# Side-chain swaps in a minibinder against a DUF309 protein

The target is a DUF309 domain-containing protein from Acaryochloridaceae.

Target sequence: MDELPPAFWQGVEEFNQGQYYACHDTLEALWMEATDPPKSLYQGFLQVAVACYHLGNKNWQGAVILLGEGIGRLQSYEPEFAGLDIETFVDVSANLLECLQKHGPEQVAIFSQLVLPAHQQSESASQDVSLMNRLTLLPKITTVE

Starting binder, 75 residues: SEAEKLRKELLEKAEEAYEYFKEKQDNGEEVTVSDVRDKLLEIAKGMNYPYNLENEEMKLFLDIVIELYKRLQRQ

Structure prediction before any mutation:
């Protein structure tokens, strides 16, 4: 039985809405009680969630370290696991890591501004949230179906 | 290649965007990195630039946004 529990899909929704701390709490609870195969999957996703949280707080080092660790755990689930598109998630996460390393910690504030919605300027800046998310470097947890 | 042609075209359009934003700054208007991104997104859509996050074209697009914004800040 390879179906993931309802709580995992809550974590997916939280991740995709940018609620990275909530996503961490949700996936950590699952991880603590899990065994493989999904145990390392939960840990990989929660590490990337915490990395994105650190990026939003301009913590370059935390973002880089946890992206690398999360990518490493998720690679064994490529290209897909339980209907999840792992290959795309890992590819986008690796691109983010590469860009962070290329531009270094001095540019972390610019990256933070690029990945945040224009929330203070206009509520309509995210009318097509799916398109805008594909135009940023942040990964999204999606299905192959 | 078609991808190389699109990259060169995007760089040319980015120089036009730089002049556009430079004029706004000269008129006392604030220019944010989000403004630069949104302008280049508009251009990329108009030329059917493939900006899938997984490919080299998207990485180049984001590099251009960052470099253009940095140029505007150094003036």
């Amino acid at each position: 039985m390879d179906e993931l529990p309802p709580a995992f899909w809550q974590g997916v929704e939280e991740f995709n809405q940018g609620q990275y701390y909530a996503c961490h709490d949700t996936l950590e609870a699952l991880w603590m009680e899990a065994t493989d195969p999904p145990k390392s999957l939960y840990q990989g996703f929660l590490q990337v969630a915490v990395a994105c949280y650190h990026l939003g707080n301009k913590n370059w080092q935390g973002a880089v370290i946890l992206l690398g660790e999360g990518i490493g755990r998720l690679q064994s689930y490529e290209p897909e696991f339980a209907g999840l598109d792992i290959e795309t998630f890992v590819d986008v996460s690796a691109n983010l890591l590469e860009c962070l390393q290329k531009h270094g910690p001095e540019q972390v504030a610019i990256f933070s501004q690029l990945v945040l919605p224009a929330h203070q300027q206009s509520e309509s800046a995210s009318q097509d949230v799916s398109l805008m998310n594909r135009l940023t470097l942040l990964p999204k947890i999606t299905t192959v179906e | 290649s078609e991808a190389e042609k699109l990259r060169k075209e995007l760089l040319e359009k980015a120089e036009e965007a730089y002049e556009y934003f430079k004029e706004k700054q000269d008129n006392g208007e604030e220019v944010t990195v989000s403004d630069v991104r949104d302008k280049l997104l508009e251009i990329a859509k108009g030329m059917n630039y493939p900006y899938n996050l997984e490919n080299e074209e998207m990485k180049l697009f984001l590099d251009i946004v960052i470099e253009l914004y940095k140029r505007l800040q150094r003036q």

All structures and effects on binding here are a prediction model's presumably sensible estimates, and none has been measured.

## 1. S34I/R37Y

Both swaps sit in binder helix 2, where the old residues have no assignable contacts because the starting design cannot be reliably placed on the target. The mutant scores above the start and becomes the parent, the design that receives further swaps.

I34 rests against target R134, while Y37 contacts target L114, N133 and L137 and hydrogen-bonds to the N133 backbone. Added nonpolar surface probably helps seat the helix, though neither swap is tested alone.

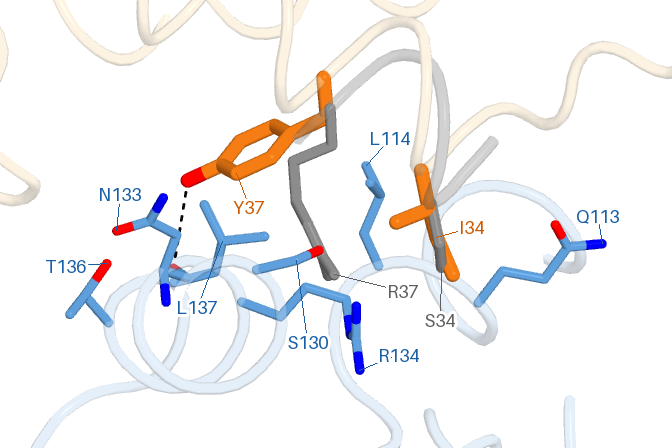
S34I/R37Y with target Q113, L114, S130, N133, R134, T136 and L137, showing old side chains in gray, new ones in orange and target residues in blue. Throughout, dashed lines are the polar contacts of just the one model drawn; the text goes by what most predictions agree on, which may be fewer bonds.

## 2. F61M

Binder F61, in helix 3, has no consistent partner on the target. With methionine there, predicted binding is weaker, and the parent stays. The mutant has no dependable placement, so the ring may support this parent's arrangement indirectly.

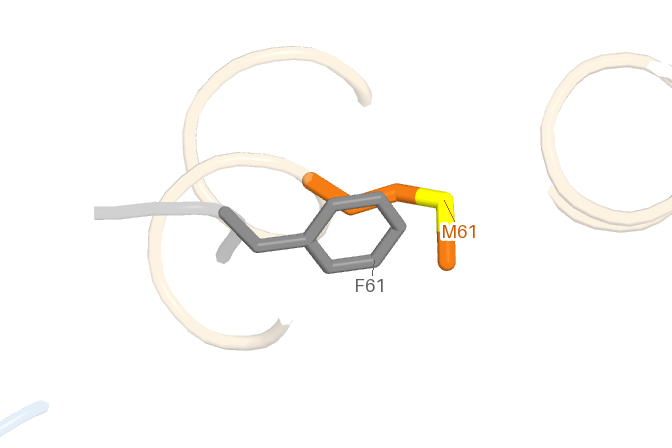
F61M, with no target residue near enough to draw.

## 3. Y49I

Binder Y49 lies in the loop between helices 2 and 3 and makes no lasting target contact. Isoleucine brings a predicted loss and is dropped. The binder's position becomes uncertain, perhaps because a β-branched side chain changes the loop's preferred shape.

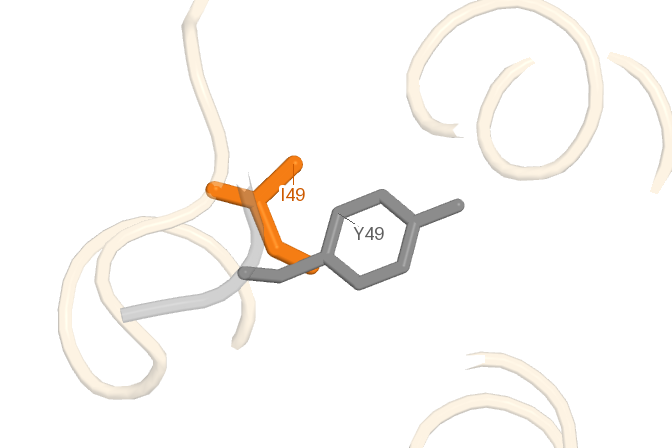
Y49I laid onto the parent's pose, with no target residue close enough to show.

## 4. Y37R/F61M

This mutant restores arginine in place of Y37, which touches target L114, N133 and L137, and again replaces the unengaged F61. The modelled interface improves greatly, and both swaps pass into the new parent.

The binder shifts, bringing R37 against target T136 and M61 against target L137. Binder V33, I34 and L41 now meet target I110, H119 and L135, respectively, while some earlier contacts with target N95, N133 and R134 disappear. Since F61M alone was unfavorable, the effect of methionine may depend on position 37 and the resulting pose.

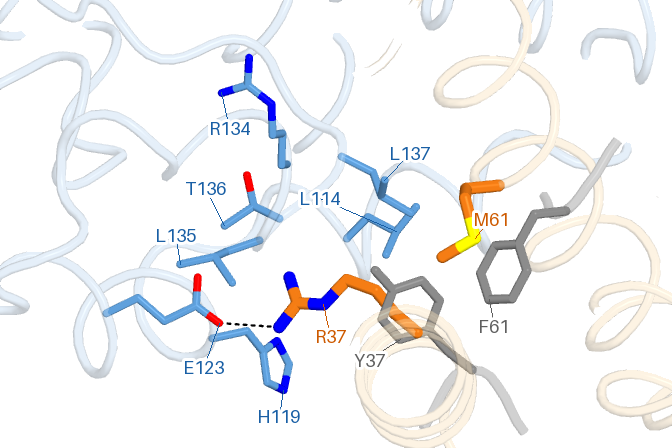
Y37R/F61M with target L114, H119, E123 and R134 through L137.

## 5. Y49I

In the new parent, loop residue Y49 still lacks a steady target partner. The mutant scores far below the parent, so tyrosine stays.

I49 finds no partner either, and the binder moves. The backbone of its L53 gains a hydrogen bond to target N95, but its R37, K59 and L62 leave target T136, E98 and L96. Losses in both backgrounds suggest that tyrosine helps organize the loop and its flanking helices.

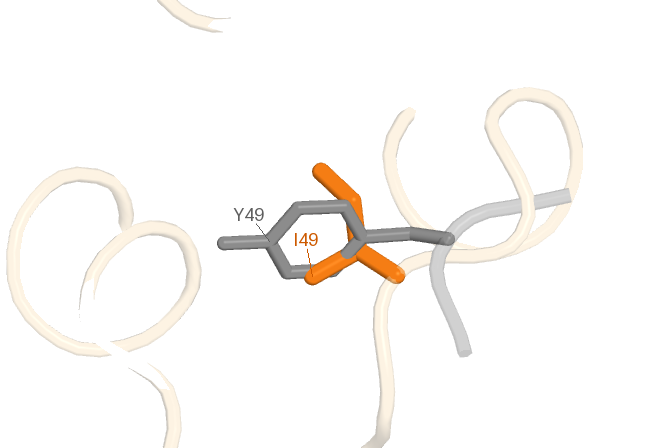
Y49I, with no target residue within drawing range.

## 6. I66N/E67Y

In binder helix 3, I66 lies against target H103 and F111, and E67 grazes H103. The pair of swaps is predicted to destabilize the complex severely and is discarded.

No reliable pose remains. Putting a polar amide against a phenylalanine plausibly spoils hydrophobic packing, although the bulky Y67 may contribute.

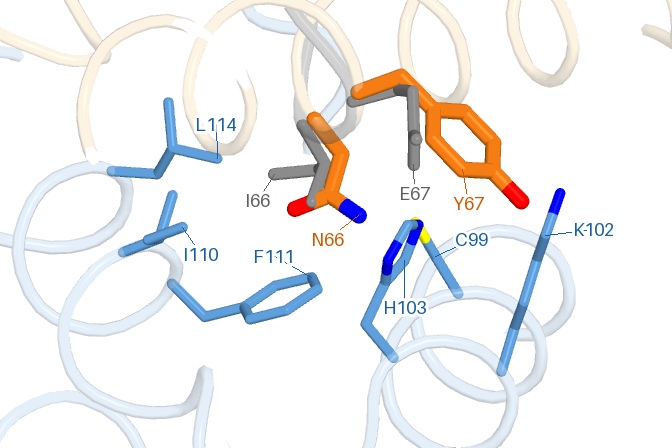
I66N/E67Y laid onto the parent's pose, with target C99, K102, H103, I110, F111 and L114.

## 7. L41F/N55H

Binder L41, in helix 2, touches target L135 and L137. N55, in helix 3, contacts target D91 and hydrogen-bonds to target N95. Predicted binding weakens, leaving the parent in place.

F41 reaches the same leucines and H55 still bonds to N95, but binder Y51 loses target R134. The larger rings may nudge the loop aside, though such similar contacts explain little.

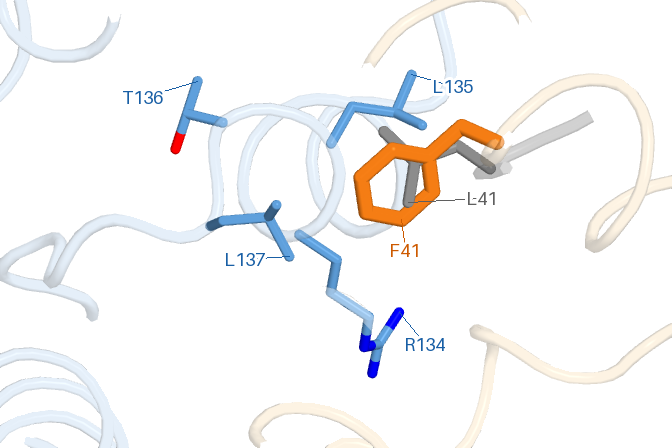
L41F with target R134, L135, T136 and L137.

## 8. V33E/K70R

Binder V33, in helix 2, nestles against target I110, Q113 and L114. K70, in helix 3, hydrogen-bonds to target H103 and touches target Q107. The result is a large predicted loss, and neither swap is kept.

The mutant cannot be placed with confidence. A carboxylate in a mostly nonpolar patch seems a likelier cause than the charge-preserving K70R, but the effects are not separated.

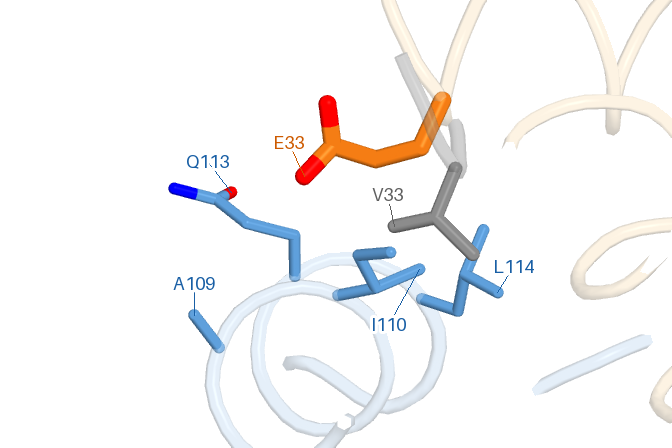
V33E with target A109, I110, Q113 and L114.

## 9. I34E/Y69L

Binder I34 contacts target L114 and H119, while Y69, late in helix 3, covers target I110. The modelled interface deteriorates sharply, and the parent stands.

The binder no longer has a well-defined position. Charge beside L114, reduced coverage of I110, or both could be responsible.

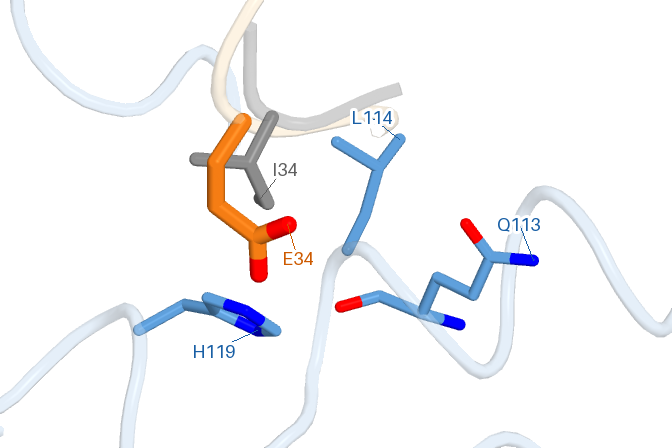
I34E laid onto the parent's pose, with target Q113, L114 and H119.

## 10. R37H/N55K

Binder R37 leans on target T136, and N55 engages target D91 and N95. This mutant scores far below the parent and is set aside.

In a shifted pose, H37 touches target L137 and K55 forms a salt bridge with D91. The new charge pair apparently cannot offset the rearrangement, which either swap might cause.

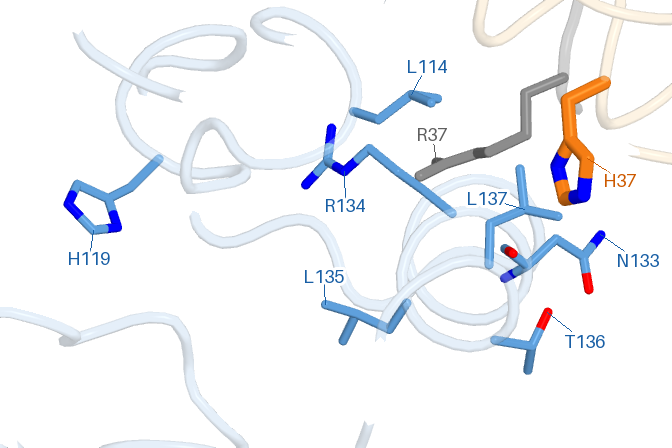
R37H with target L114, H119 and N133 through L137.

## 11. N55A

Alanine removes the amide of binder N55, the residue that touches target D91 and hydrogen-bonds to target N95. Predicted binding is stronger, and this mutant becomes the parent.

A55 still touches D91 and bonds to N95 through its own backbone. In the binder loop, P50 now rests on target R134, and P50 and L53 both form backbone hydrogen bonds to it. Binder Y51 and L62 give up target R134 and L96, respectively. A small side chain probably lets the loop settle closer, consistent with the losses in the double mutants carrying histidine or lysine here.

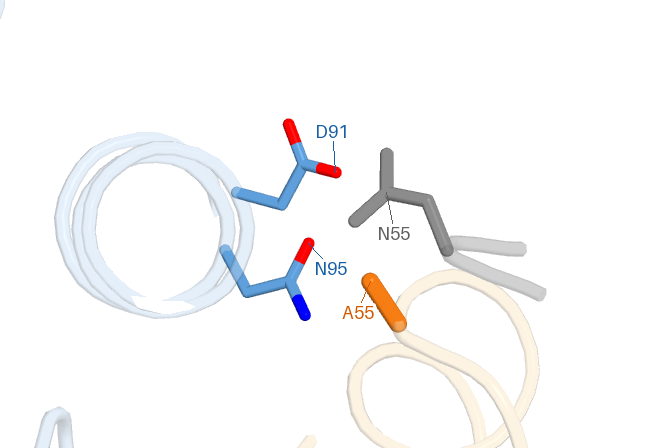
N55A with target D91 and N95.

## 12. Y51K

Binder loop residue Y51 lies against target L131. Lysine is predicted to destabilize the complex, so tyrosine is retained.

K51 holds no steady contact, and binder P50 and K59 let go of target R134 and E98, despite contacts gained with target L96 and L137. The ring likely suits a leucine surface better than a flexible, charged chain does.

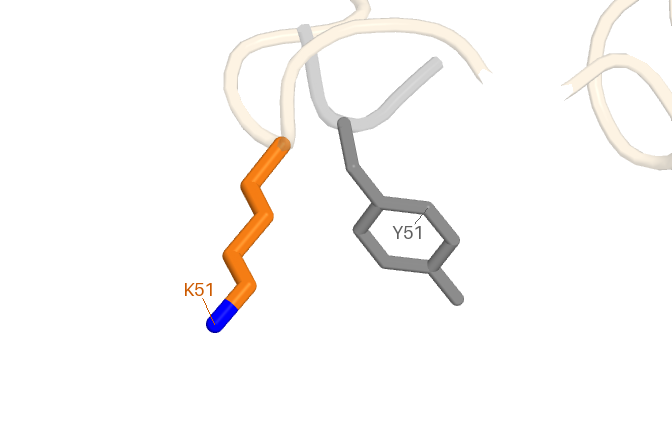
Y51K with the old binder laid onto the new pose and no target residue near enough to draw.

## 13. M58Y

Binder M58, in helix 3, fits among target V92, N133 and R134. Predicted binding is much weaker with tyrosine, and the parent is unchanged.

Y58 meets target L137 instead. Binder I34 and R37 lose target H119, and P50 loses its hydrogen bond to R134. A rigid ring probably cannot occupy the space that flexible methionine fills.

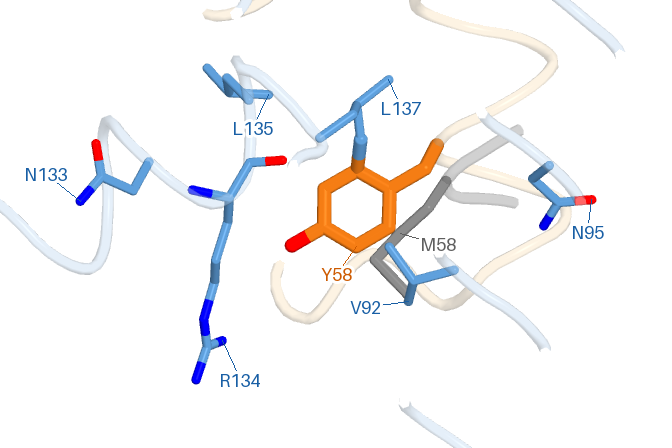
M58Y with target V92, N95, N133, R134, L135 and L137.

## 14. Y69W

This swap enlarges the aromatic binder residue that covers target I110. A large predicted loss follows, and Y69 stays.

W69 still touches I110, but the binder shifts. New contacts form with target C99, F111 and L114, while binder I34 and R37 part from target H119 and the bond from P50 to target R134 breaks. The larger ring may lever the binder out of position.

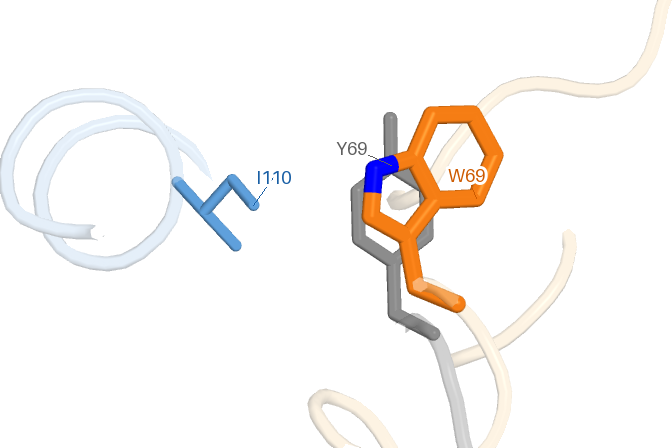
Y69W with target I110.

## 15. R37S

In the current parent, binder R37 touches target T136 and hydrogen-bonds to the backbone of target H119. The serine mutant scores far below the parent and is not kept.

S37 only brushes target L114, and binder I34 and P50 lose target H119 and R134. Serine is presumably too short to span the gap that arginine crosses.

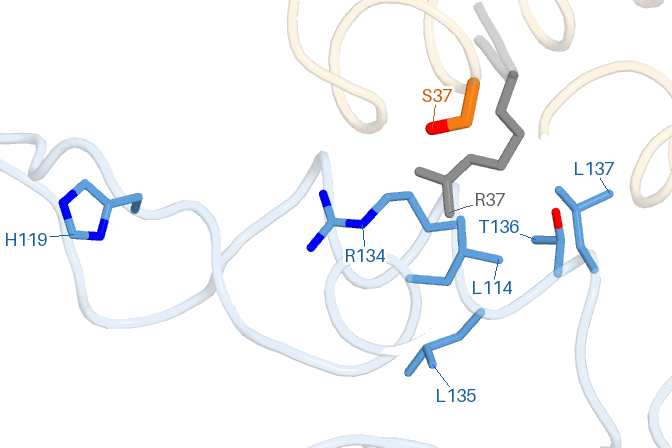
R37S with target L114, H119 and R134 through L137.

## 16. M58D/K70R

Binder M58 contacts target V92, N133 and R134, while K70 engages target H103 and Q107. The modelled interface deteriorates, and the parent is retained.

R70 preserves lysine's contacts, whereas D58 only skims target N95. Contacts rearrange elsewhere, with binder L53 and A55 losing their backbone hydrogen bonds to the target. Loss of methionine's nonpolar packing is the likelier cause, though M58D is not tested alone.

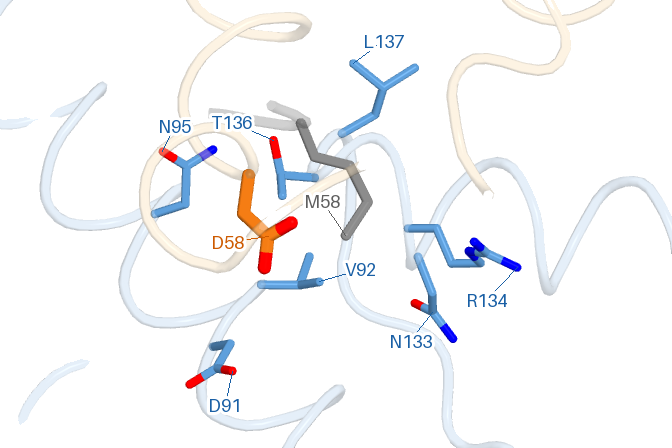
M58D with target D91, V92, N95, N133, R134, T136 and L137.

## What the target wants from a binder

The best design is mutant 11, which carries S34I/N55A/F61M and scores far above the start, with a confidently predicted interface.

Final sequence: SEAEKLRKELLEKAEEAYEYFKEKQDNGEEVTVIDVRDKLLEIAKGMNYPYNLEAEEMKLMLDIVIELYKRLQRQ

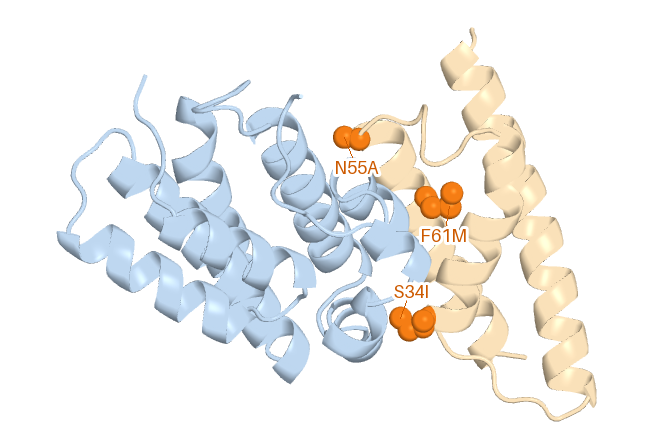
The final complex, with the target in pale blue, the binder in pale orange and side chains that differ from the start as orange spheres.

On binder helix 2, the predictions favor aliphatic V33, I34 and L41 against the surface formed by target I110, L114, H119 and L135. In this pose they also favor a long arginine at 37, reaching the H119 backbone.

On helix 3, they favor a small residue at 55 and flexible methionines at 58 and 61, beside target V92 and L137. Binder L62, I66 and Y69 extend the nonpolar packing over target C99, F111 and I110. Binder K59 and D63 form salt bridges with target E98 and K102, and K70 bonds to target H103, though none is varied alone. In the loop, tyrosines are preferred at 49 and 51, with the backbones of P50 and L53 holding target R134.

The predictions disfavor bulkier rings at binder positions 58 and 69, serine at 37, isoleucine at 49 and lysine at 51. Less directly, the double mutants argue against acidic or amide groups in the nonpolar core of the interface: glutamate at 33 or 34, aspartate at 58 and asparagine at 66.